# A helical minibinder and the basic face of an S4 domain

The target was an RNA-binding S4 domain-containing protein from Atribacterota, possibly a single domain of it: MRLDKYLKVTKLIKRRTQAQIACKNNRVYLNSHIAKPSSMVKVGDEIKIVSPVMMLRVKVLQIPVNNQYSDDFFDVIEQKKLEAE

The starting design was a 93-residue minibinder: MEELIERIWRIVEKVLDRLKELIEKNKDDPSKAEPLMKLLDRYDEILDKLEGRIVKAAKKEEDPKIKKKLYDLAERIENKFSEALTLWVNIFQ

All structures and binding effects here were computed, not measured, and may be mistaken.

The site was rich in positive charge, from target residues R2, K5, K8, R15, R16 and K24, with the acidic D4 among them. Target T17, Q20 and I21 offered packing surface, and N66 and N67 lay in a loop. The binder presented helices 2 and 3. Its D41, D44, E45, D48, E51 and E78 formed salt bridges, its S82 made hydrogen bonds, and its M37, F81, L85, W88 and V89 supplied nonpolar contact.

## The surroundings of target R16

With S to D at position 82, in binder helix 3, predicted binding deteriorated relative to the starting design. Serine had hydrogen-bonded to target R2 and R16, whereas the aspartate variant could not be placed reliably. Arginines usually welcome an acid, but the nearby target D4 may have repelled this one. The starting design remained the running best.

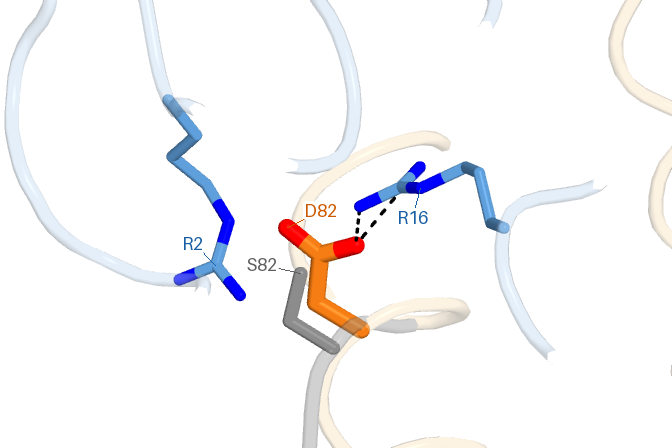
S to D at position 82 beside target R2 and R16, with the old side chain gray, the new one orange and target residues blue. Throughout, dashed lines are the polar contacts of just the one model drawn; the text goes by what most predictions agree on, which may be fewer bonds.

Predicted affinity went up for the variant combining E to D at position 45 and E to D at position 78, and it became the running best. On helix 2, D45 kept the salt bridge to target K8 and added R15. On helix 3, D78 still bridged target K5 and R16 but no longer lay close to D4. The shorter acid may have eased repulsion, although neither edit was tested alone.

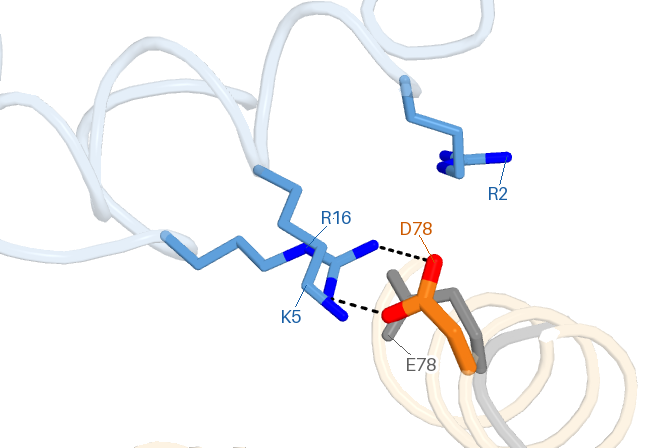
E to D at position 78, with target R2, K5 and R16.

The variant with F to E at position 81, in helix 3, was predicted to bind far worse than the running best and was dropped. The ring had rested against target R16, and with glutamate no dependable arrangement emerged. A broad nonpolar face apparently served this side of the arginine better than an opposite charge.

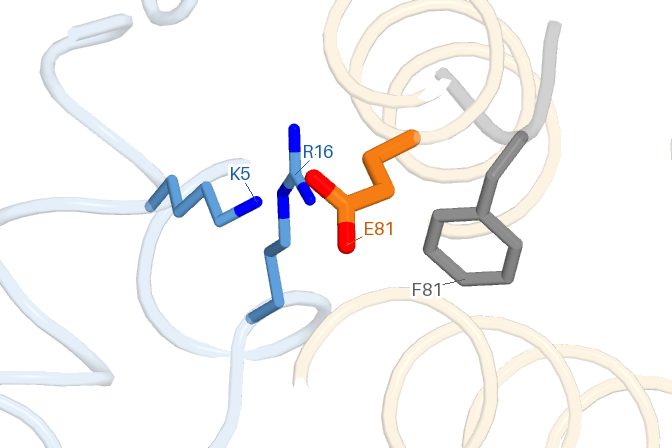
F to E at position 81, overlaid on the earlier pose, with target K5 and R16.

When D to E at position 44, A to V at position 57 and L to V at position 85 were made together, modelled recognition improved. The longer E44 traded salt bridges with target K8 and R16 for one with R15, lay against K8 and R16, and hydrogen-bonded to the R16 backbone. Binder V85 retained leucine's contacts with target R16, T17 and Q20, while position 57 made no lasting contact either way. Backbone hydrogen bonds also appeared between binder S82 and T86 and target Q20. The helices may have seated more closely, but no single edit could be credited. All three were carried forward.

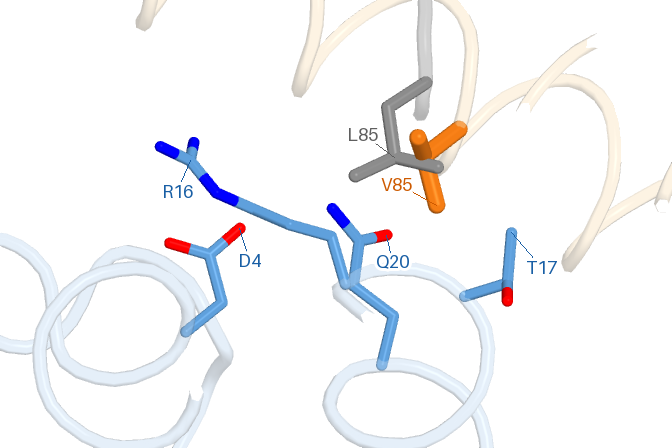
L to V at position 85, with target D4, R16, T17 and Q20.

## The rim and the polar contacts

For V to N at position 55, in helix 2, predicted binding persisted about unchanged. Both side chains leaned on target N66, suggesting that this loop contact tolerated polar and nonpolar partners alike. The running best kept valine.

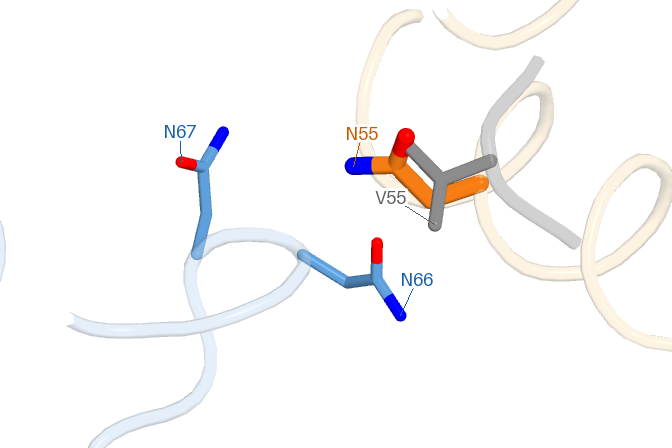
V to N at position 55, with target N66 and N67.

Predicted affinity fell steeply for the variant with D to L at position 41, D to E at position 78 and S to N at position 82. Binder D41 had hydrogen-bonded to target R15 and T17, D78 had bridged R16, and S82 had bonded to D4, R16 and Q20. The variant gave no trustworthy complex and was set aside. Removing an acid and enlarging two polar residues may have disrupted this network, though their effects could not be separated.

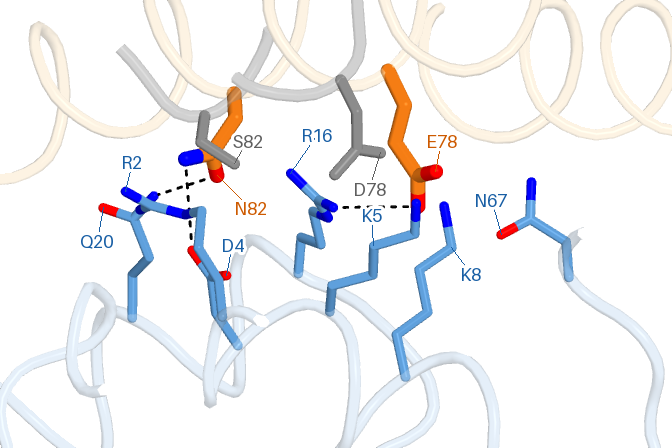
S to N at position 82 and D to E at position 78, amid target residues including R2, D4, K5, R16 and Q20.

The variant with V to I at position 89, late in helix 3, was compared with the running best, and its computed binding was worse. Valine had touched target Q20 and K24; isoleucine touched Q20 and I21. Binder E44 gained a bridge to target K8, but the backbone hydrogen bonds with target Q20 disappeared, as did the bond from binder D41 to target T17. The added bulk perhaps disturbed the seating, and valine stayed.

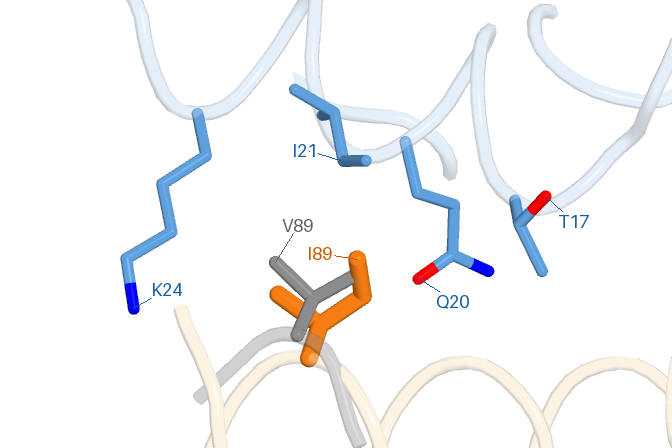
V to I at position 89, with target T17, Q20, I21 and K24.

Once S to T at position 82 was made, recognition was predicted to improve, giving a new running best. Threonine kept the hydrogen bond to target R16, gave up those to D4 and Q20, and packed against R2. Elsewhere, binder E44 gained a bridge to target K8, while T86 lost its backbone bond with Q20 and V89 its contact with K24. The extra methyl group plausibly added packing while preserving a useful hydroxyl.

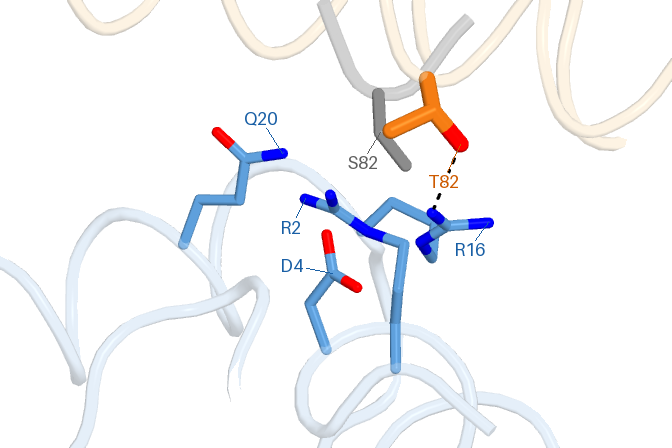
S to T at position 82, with target R2, D4, R16 and Q20.

## The basic cluster of target K8, R15 and R16

With E to M at position 44, D to E at position 78 and V to N at position 85, predicted binding deteriorated sharply, and none was kept. No convincing bound arrangement was found. Methionine removed the charge that had paired with target K8 and R15, glutamate lengthened the acid facing K5 and R16, and asparagine put an amide where valine had packed against R16, T17 and Q20. Any of these could have contributed.

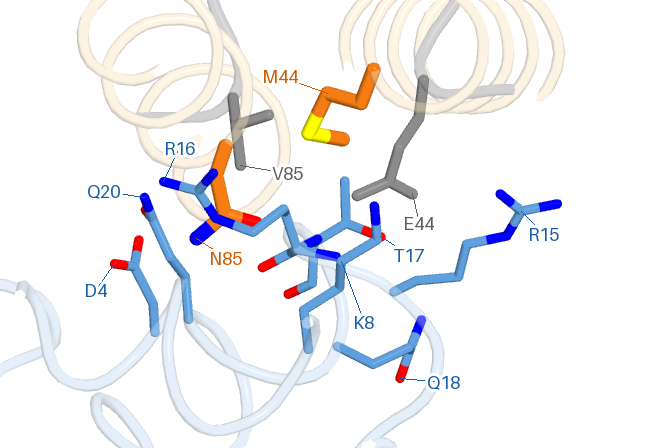
V to N at position 85 and E to M at position 44, overlaid on the earlier pose, near target K8, R15, R16, T17 and Q20.

Predicted affinity for the variant with E to R at position 44 went far down. Glutamate had bridged target K8 and R15 and accepted a hydrogen bond from the R16 backbone. Arginine could do neither and presumably repelled these basic neighbours. The binder's placement became uncertain, and E44 was retained.

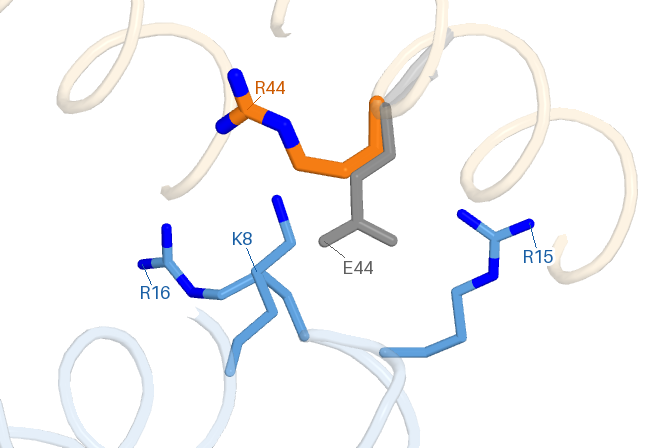
E to R at position 44, overlaid on the earlier pose, with target K8, R15 and R16.

## The patch beside target R2

The variant with T to H at position 82 was judged a far worse binder in the prediction. Histidine still touched target R2 but exchanged the R16 hydrogen bond for bonds to D4 and Q20. Binder E51 gained a bridge to target K5, and binder D78 and N79 gained polar contacts with R2, while E44 stopped packing against R15. The ring may have fitted poorly, though the contacts did not explain so large a loss. Threonine stayed.

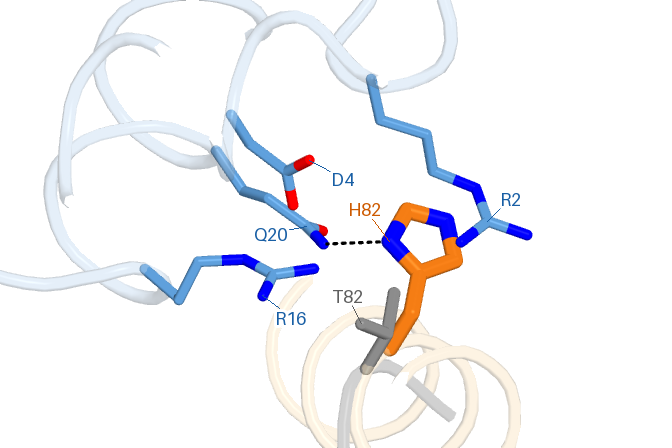
T to H at position 82, with target R2, D4, R16 and Q20.

When N to Y at position 26, V to N at position 55 and T to L at position 82 were combined, modelled recognition deteriorated, and the running best stood. Position 26, in helix 1, had no stable target contact, and N55 added a hydrogen bond to the backbone of target N66. Leucine touched target R2 but could not hydrogen-bond to R16, which also lost packing from binder E44 and F81. Since the edit at 55 had earlier been neutral, the missing hydroxyl was a plausible but unproven cause.

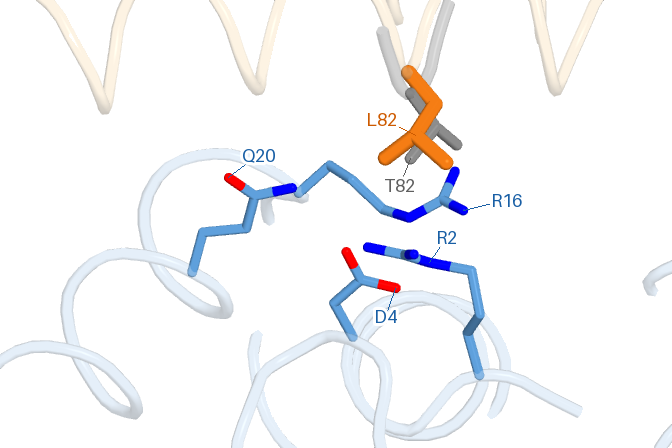
T to L at position 82, with target R2, D4, R16 and Q20.

For T to S at position 82, V to L at position 85 and N to D at position 90, predicted binding deteriorated greatly, and the edits were discarded. Serine hydrogen-bonded to target R2 and R16, leucine met the same partners as valine, and position 90 only grazed target K24 in either form. Binder E44 lost its packing against target R15, while E51 gained a bridge to K5. These modest changes left the size of the decline unexplained.

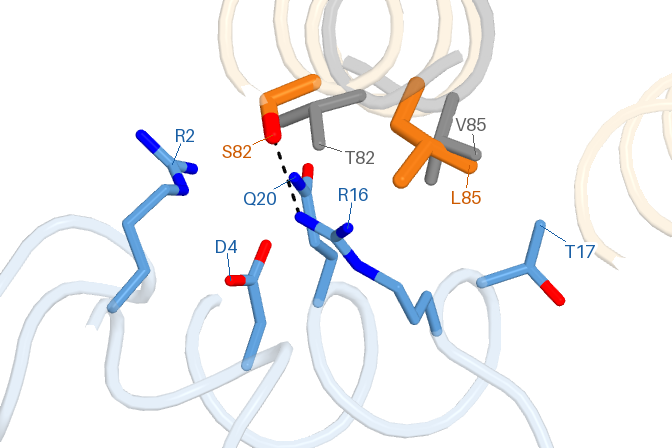
T to S at position 82 and V to L at position 85, with target R2, D4, R16, T17 and Q20.

## The packing surface around target T17

Predicted affinity for the variant with M to L at position 37, in helix 2, stayed about the same. Either nonpolar side chain covered target T17, which apparently sufficed, although binder L40 lost contact with T17 and W88 with I21. The running best kept methionine.

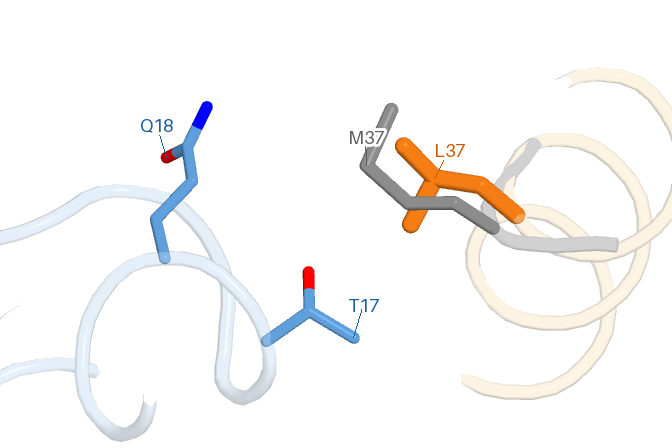
M to L at position 37, with target T17 and Q18.

Set against the running best, the variant with E to F at position 44 had far worse computed binding and was not adopted. The ring lay against target R16, T17 and Q20, without glutamate's salt bridges or backbone hydrogen bond. The binder shifted, losing contacts from its L40, D41 and V55 to target T17, R15 and N66, respectively. Nonpolar packing seemed a poor substitute for the charged anchor.

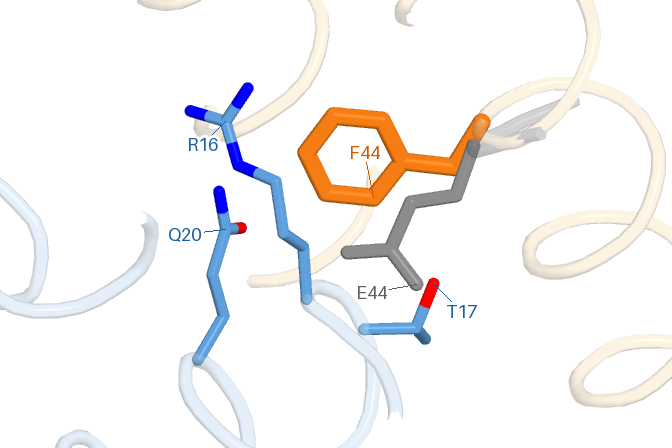
E to F at position 44, with the old binder overlaid on the new pose, beside target R16, T17 and Q20.

With Y to L at position 71, V to W at position 85 and Q to V at position 93, recognition was expected to deteriorate severely. Binder Y71 had touched target N66, the terminal Q93 had touched I21, and V85 had nestled against R16, T17 and Q20. The variant found no reliable placement and was dropped. Tryptophan may have been too large for valine's space, but its effect was not isolated.

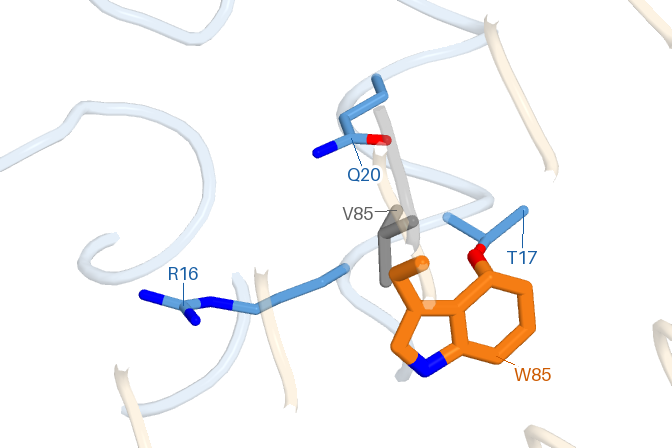
V to W at position 85, with target R16, T17 and Q20.

## The interface as a whole

The best design overall had this sequence: MEELIERIWRIVEKVLDRLKELIEKNKDDPSKAEPLMKLLDRYEDILDKLEGRIVKVAKKEEDPKIKKKLYDLAERIDNKFTEAVTLWVNIFQ

It carried E44, D45, V57, D78, T82 and V85 in place of the starting residues. It was predicted to bind far better than the start, through a confidently modelled interface.

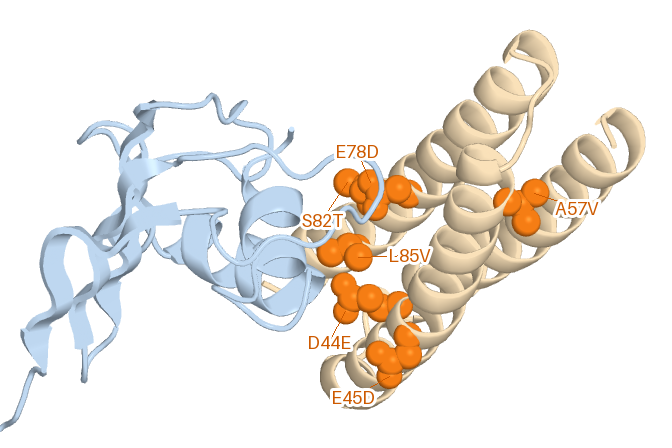
The whole final complex, with the target pale blue, the binder pale orange and side chains that differ from the start as orange spheres.

The predictions favored well-placed acids facing the target's basic cluster. Binder E44 linked target K8, R15 and the R16 backbone, supported by aspartates at binder positions 41, 45, 48 and 78. Around target R16, they favored an aromatic ring at binder position 81 and a small hydroxyl-bearing residue, preferably threonine, at 82. Compact V85 and the shorter acids at 45 and 78 were favored too, though only tested alongside other edits. Binder M37, L40, W88 and V89 covered target T17, Q20 and I21, and positions 37 and 55 each tolerated a replacement of similar size.

The predictions disfavored a positive or aromatic residue at binder position 44, an acid at 81 or 82, a bulky residue at 82, and even slightly more bulk at 89. On this basic surface, negative charge appeared useful only where it did not displace close packing or a well-placed hydroxyl.